A phenylalanine, the only aromatic residue in a mostly helical patch rich in leucines, alanines and acidic side chains, marks this site on a flagellin from Alphaproteobacteria. The binder is a nanobody, numbered sequentially along its chain and not by an antibody scheme. Every structure and binding verdict here is a prediction from a modelled interface, not a measurement.

Target sequence: MTALLSRNPAAAYRRVEVDARIEAARGGELTRICLEEVVTALGQALLAIERNPGVAPREALARAHGIALWLGRSVDPANPLHEALVQFYGGLASLIRRNMVRAVPEEIAQVRCDFADLLEAAEAS

Starting nanobody: QVQLVETGGGLVQPGGSLRLSCTASGFISITDKMHWVRQAPGKGLEWLSSILVVNGVTSYADSVKGRFTISRDNAKNTLYLQMNSLQPDDTAVYFCARARKIYDGSVKIYWGQGTQVTVSS

Folding the sequences together gives this model.
Amino acid sequence: MTALLSRNPAAAYRRVEVDARIEAARGGELTRICLEEVVTALGQALLAIERNPGVAPREALARAHGIALWLGRSVDPANPLHEALVQFYGGLASLIRRNMVRAVPEEIAQVRCDFADLLEAAEAS
Amino acid sequence: QVQLVETGGGLVQPGGSLRLSCTASGFISITDKMHWVRQAPGKGLEWLSSILVVNGVTSYADSVKGRFTISRDNAKNTLYLQMNSLQPDDTAVYFCARARKIYDGSVKIYWGQGTQVTVSS
């Protein structure tokens, strides 16, 4: 780990822990971790709006957007719901991107809810 | 905007069977629940069955367990209700419905127009 050496040891430690979880994950577990992370990032975006109204929370939204794009590209082509899942992730990614220009808290909250619903459904199967 | 259209209703003798179809025009979110609900003459709405699109998990009202089967054809974006052992008290307008969870904890429901099922000898 060479990036940001000695600037923030606690942040570097957290990065290593998250990376280890990602590398240990298999198939469905990796998807679940990414769904958890996008829900978290969207929650952070909503908190940032509370702290600084009128300023788009671009950092948190950029993290969420990148995860949503990865989820869309990672759908198994053999999944019977492949097309529907790709459209689901793509639509949510588009809404996140639009909110980087002008944040609408209710829209961000609904995107977060939609990802959380998918996470809940994935855990129940 | 999503529209739901039910077909397959009609007149059937007691003990008979029908299969209802519900076709969605437009996009249905994979995290939505799809439902069958009926309304008998002069009565309120009665929930019958549901299916969660993304994982196929189903549930049924006690009044129809063992007689009715909900299913979905993902490729055709079509919901089905197979109804067996029909009796006169199954006479009703049958609706399909789409339920979407909203961030505020409420559920938004989109209704089809309904299809009449009449069970009479």

At the start, Ile30 in CDR1 rests on the target's Ala84, Leu85 and Phe88, with Thr31 alongside, and framework Asn74 meets target Leu81. In CDR3, Arg100 forms a salt bridge with target Asp114, Lys101 pairs with target Asp117 and Glu120, and Tyr103 lies against target Gln110. Each mutant is made from the best design so far, called the reference, and compared with it.

Problem: Binder Leu52, in CDR2, only grazes target Ala121. What happens to predicted binding if we go with L52F?

Solution: It improves, and this mutant becomes the reference. Phe52 lies against target Glu120, Ala121 and Ala124, and binder Thr31, Asn55 and Val57 pick up contacts, although Arg100 and Lys101 give some up, including the salt bridge to target Asp117. The broad ring probably covers the alanine-rich surface better than leucine does.

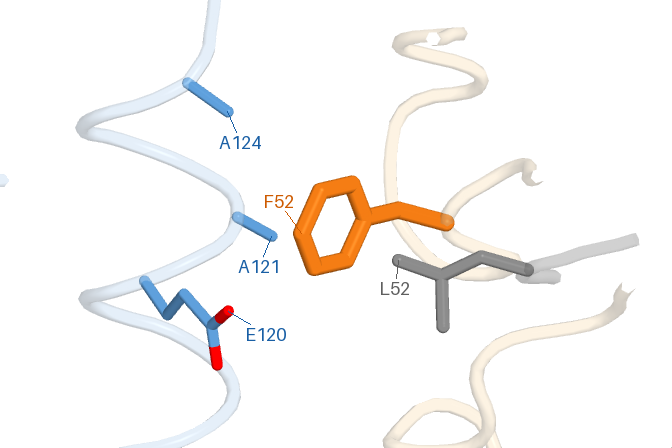
L52F, with the old side chain in gray, the new one in orange, and target Glu120, Ala121 and Ala124 in blue. Only one of the repeated predictions is pictured each time, with dashes for its possible hydrogen bonds; the text follows the consensus of the predictions, so the two can differ.

Problem: Binder Val54, in CDR2, sits against target Leu118. Would V54L be expected to raise or lower binding relative to the reference?

Solution: Lower it, most likely by a lot, so the reference stands. The mutant cannot be placed reliably on the target, which leaves no new contacts to interpret. One possibility is that leucine is too large for the space valine fills.

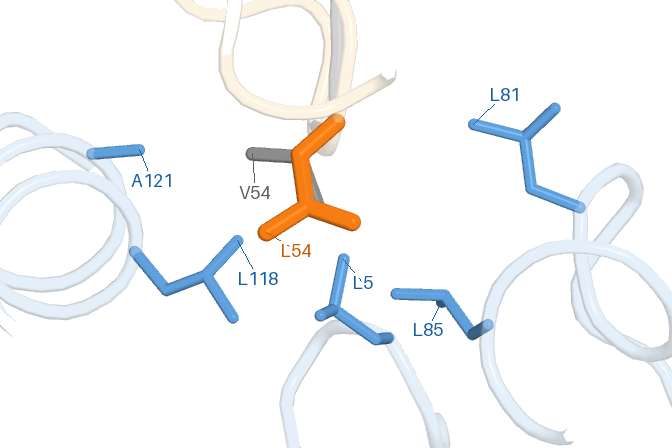
V54L laid onto the earlier design's pose, with target Leu81, Leu85, Leu118 and Ala121.

Problem: Binder Tyr103, in CDR3, contacts target Glu106, Ala109 and Gln110, with a backbone hydrogen bond to the last. Does the Y103V mutant gain or lose predicted affinity?

Solution: It loses predicted affinity and is set aside. Val103 still touches target Ala109 and Gln110, but the Glu106 contact and the hydrogen bond go, as does binder Arg100's salt bridge to target Asp114. Valine seems too short to span this stretch of helix.

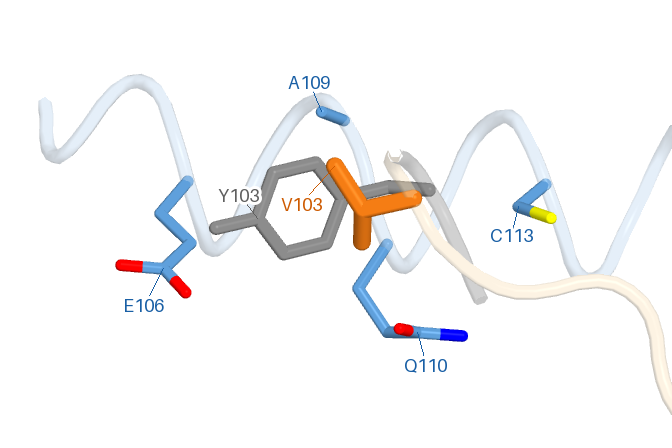
Y103V beside target Glu106, Ala109, Gln110 and Cys113.

Problem: In the reference, Ile30 of CDR1 touches target Leu81, Leu85 and Phe88. Should I expect I30V to boost binding?

Solution: Yes, a boost is predicted, and the edit is carried forward. Val30 keeps target Leu85 and Phe88 and lets go of Leu81. A smaller branched side chain may settle more easily on this hydrophobic patch, though the contacts alone do not explain the gain.

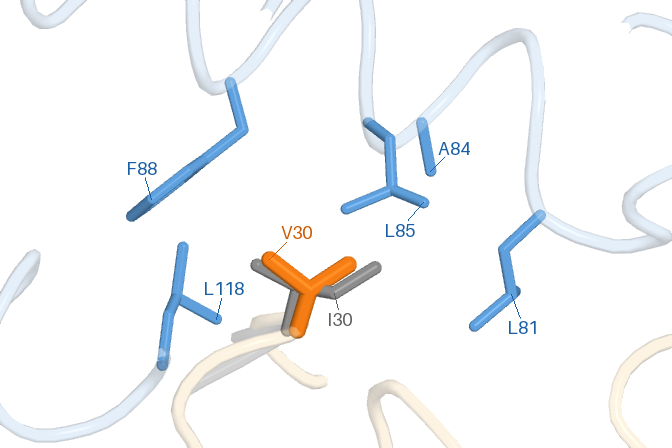
I30V with target Leu81, Ala84, Leu85, Phe88 and Leu118.

Problem: Binder Val53, in CDR2, just brushes target Leu81. Does V53L give better predicted affinity than the reference has?

Solution: No, predicted affinity is much poorer, and valine stays. Leu53 makes the same glancing contact, while binder Val30 gains target Ala84 and binder Thr31 loses target Asp114. These small changes do not account for so large a drop; perhaps valine helps shape the loop.

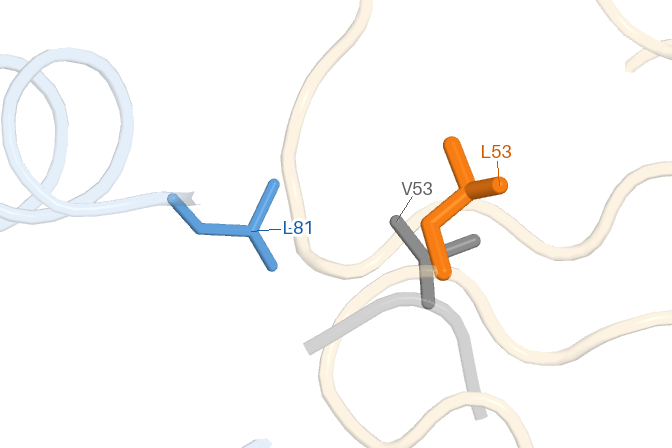
V53L near target Leu81.

Problem: Binder Thr31, in CDR1, lies among target Phe88, Asp114, Asp117 and Leu118. What happens to predicted binding with T31I?

Solution: It improves, and the edit joins the reference. Ile31 has the same partners, and binder Val30 adds target Ala84. Isoleucine keeps threonine's branching near the backbone but replaces the hydroxyl with hydrocarbon, which plausibly suits the target's Phe88 and Leu118.

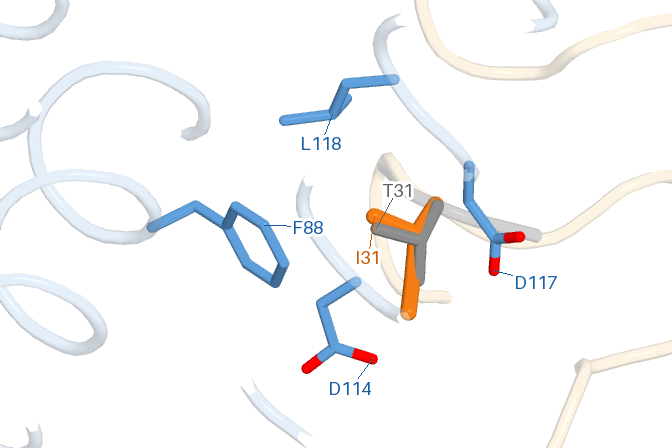
T31I among target Phe88, Asp114, Asp117 and Leu118.

Problem: Binder Gly56, in CDR2, makes no lasting contact with the target. Would G56S be expected to raise or lower binding?

Solution: Neither; predicted binding is about the same, and the reference keeps glycine. Ser56 also stays clear of the target, so the small added side chain apparently has little to offer or disturb.

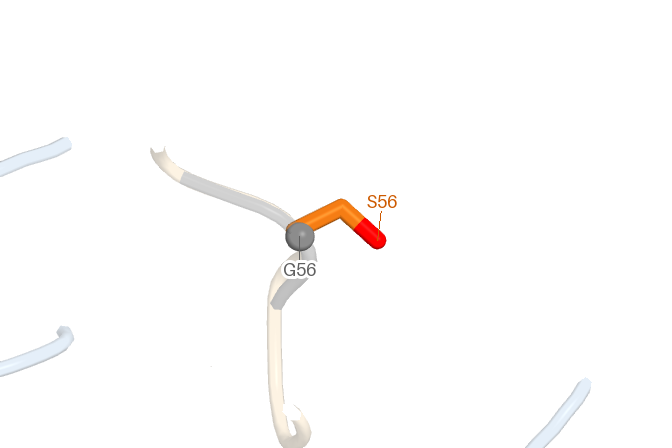
G56S, with no target residue close enough to be drawn.

Problem: Binder Val54 now rests on both Leu85 and Leu118 of the target. Does the V54I mutant gain or lose predicted affinity?

Solution: It suffers a large predicted loss and is dropped. Ile54 keeps target Leu85 but trades Leu118 for Ala121. Binder Phe52 loses target Glu120 and Ala124, and binder Asn55 stops packing against target Ala121, although binder Arg100 gains a salt bridge to target Asp114. Leucine and isoleucine both fare badly here, which suggests there is no room for an extra carbon, however it is branched.

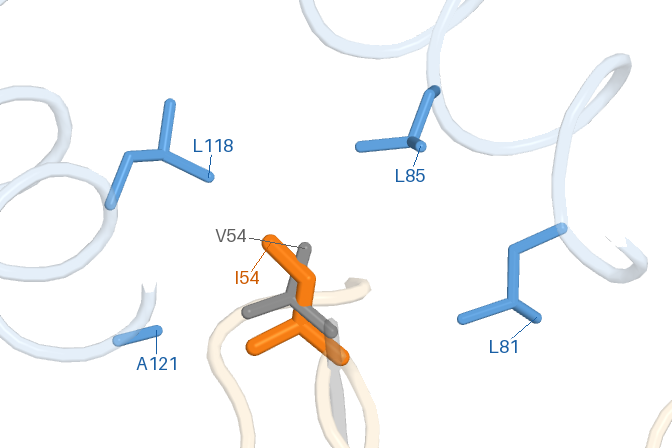
V54I with target Leu81, Leu85, Leu118 and Ala121.

Problem: Binder Ile31 contacts target Phe88, Asp114, Asp117 and Leu118. Should I expect I31M to boost binding?

Solution: No, expect a steep decline; isoleucine stays. Met31 reaches the same residues, but binder Phe52 comes away from target Glu120 and Ala124, and binder Val57 also loses Ala124. The longer, unbranched chain may prop CDR2 off the helix, so being hydrophobic is probably not enough at this position.

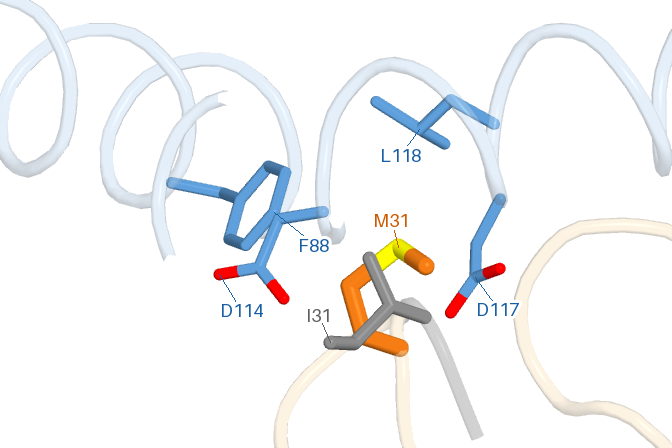
I31M among target Phe88, Asp114, Asp117 and Leu118.

Problem: Binder Tyr103 lies along target Glu106, Ala109 and Gln110, its backbone hydrogen-bonded to Gln110. Does Y103L give better predicted affinity than the reference has?

Solution: No, it is predicted to be far poorer, and the reference is unchanged. Leu103 retains only target Ala109, and the backbone hydrogen bonds to target Gln110 vanish from both this position and binder Lys101. The tyrosine ring may hold CDR3 where its backbone can make those bonds.

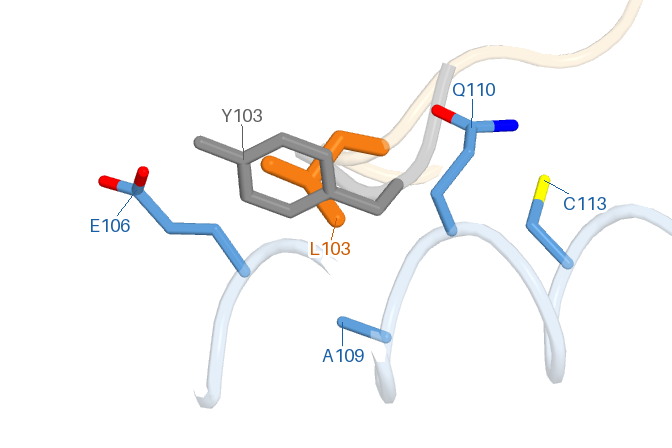
Y103L beside target Glu106, Ala109, Gln110 and Cys113.

Problem: Binder Ser29, in CDR1, only skims target Phe88. What happens to predicted binding if we go with S29Y?

Solution: It gets weaker, so serine stays. Tyr29 does press against target Phe88, and binder Arg100 gains the salt bridge to target Asp114. However, binder Val54 loses target Leu85 and Leu118, and binder Phe52 loses target Ala124. The new aromatic contact seems to come at the expense of CDR2's fit.

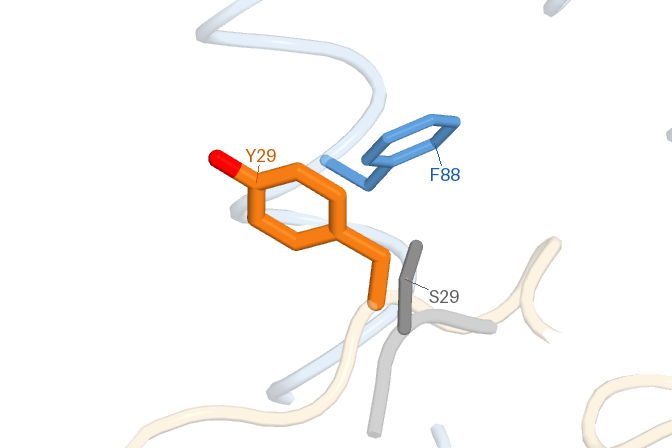
S29Y next to target Phe88.

Problem: Binder Lys108, in CDR3, has no consistent contact with the target. Would K108D be expected to raise or lower binding?

Solution: Raise it, by prediction, and this mutant becomes the reference. Asp108 has no regular partner on the target either, so the contacts offer no explanation. Reversing the charge might favor a useful CDR3 conformation, but that is conjecture.

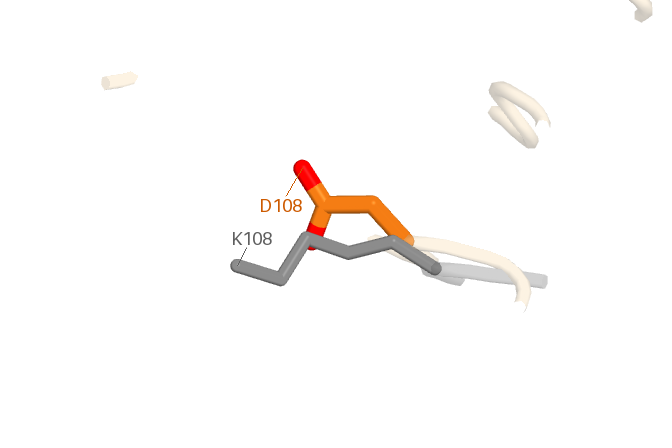
K108D, with no target residue near enough to be drawn.

Problem: Binder Ser29 still makes only a glancing contact with target Phe88. Does the S29T mutant gain or lose predicted affinity?

Solution: It loses predicted affinity and is not kept. Thr29 touches target Phe88 just as lightly, and binder Arg100 gains the salt bridge to target Asp114, neither of which explains the loss. Taken with the tyrosine mutant, it suggests a preference for a small side chain here.

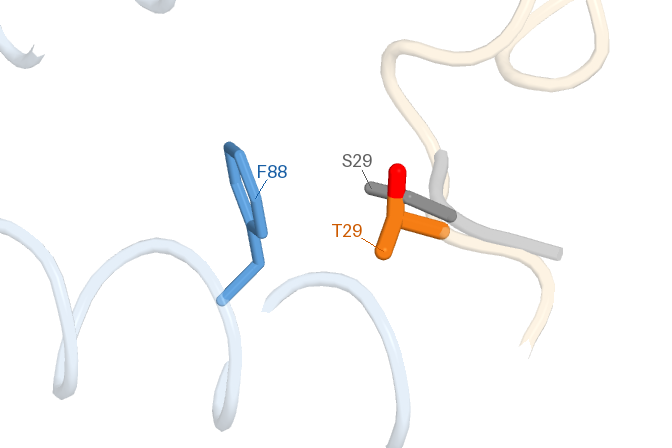
S29T next to target Phe88.

Problem: With I30V, T31I and K108D now in the reference, binder Tyr103 still contacts target Glu106, Ala109 and Gln110 and keeps its hydrogen bond. Should I expect Y103V to boost binding in this background?

Solution: No, expect a large decline, and tyrosine remains. Val103 holds only target Ala109, and neither it nor binder Lys101 hydrogen-bonds to target Gln110. Lys101 also loses target Asp117, and binder Ile31 loses target Asp114. Once again, a smaller aliphatic side chain appears unable to anchor the loop.

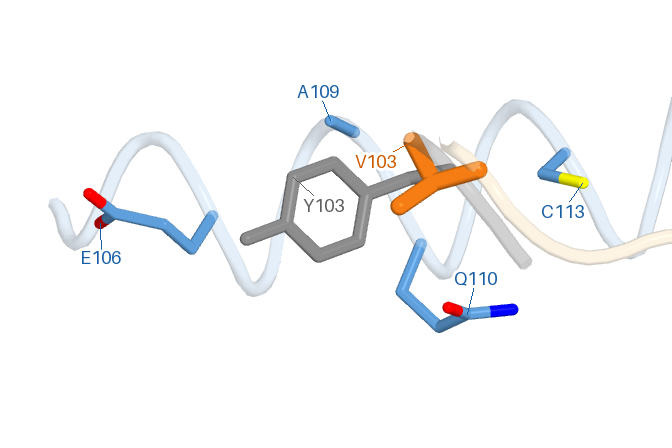
Y103V with target Glu106, Ala109, Gln110 and Cys113.

Problem: Binder Asn55, in CDR2, rests on target Ala121 and hydrogen-bonds to its backbone. Does N55W give better predicted affinity than the reference has?

Solution: No, much poorer affinity is predicted, and asparagine stays. Trp55 touches target Ala121 and Ala122, but the hydrogen bond is gone and the nanobody moves on the target. Binder Val30 loses target Leu85, and binder Phe52 loses target Glu120 and Ala124. Salt bridges gained from binder Arg100 and Lys101 to target Asp114 and Asp117 do not make up for this. The bulky ring probably levers the binder out of place.

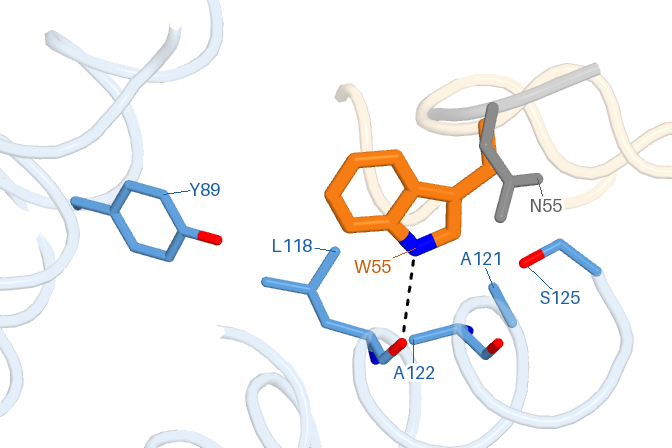
N55W with target Tyr89, Leu118, Ala121, Ala122 and Ser125.

The best design overall is L52F/I30V/T31I/K108D, which has a confidently modelled interface and is predicted to bind far better than the start.

Final nanobody: QVQLVETGGGLVQPGGSLRLSCTASGFISVIDKMHWVRQAPGKGLEWLSSIFVVNGVTSYADSVKGRFTISRDNAKNTLYLQMNSLQPDDTAVYFCARARKIYDGSVDIYWGQGTQVTVSS

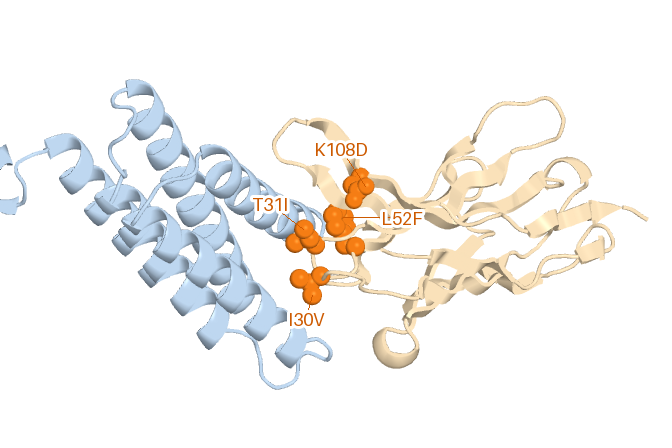
The whole final complex, with the target in pale blue, the binder in pale orange and the side chains of L52F/I30V/T31I/K108D as orange spheres.

What does this target want from a binder? The predictions favor compact, branched hydrophobic side chains on the target's Leu85, Phe88 and Leu118: valine at binder position 30, isoleucine at 31 and valine at 54. They favor an aromatic residue on either flank, with binder Phe52 over target Glu120, Ala121 and Ala124, and binder Tyr103 along target Glu106, Ala109 and Gln110. Polar links complete the modelled interface: binder Asn55 bonds to the backbone of target Ala121, the CDR3 backbone bonds to target Gln110, and binder Lys33 and Lys101 pair with target Glu120. Aspartate is preferred to lysine at binder position 108, for reasons that remain unclear.

The predictions argue against added bulk at binder positions 29, 53, 54 and 55, methionine at 31, and valine or leucine at 103. A salt bridge to target Asp114 is a poor guide by itself, since it appears in several mutants with weaker predicted binding. The favored designs keep CDR1, CDR2 and CDR3 seated together, without winning a contact for one loop at the cost of another.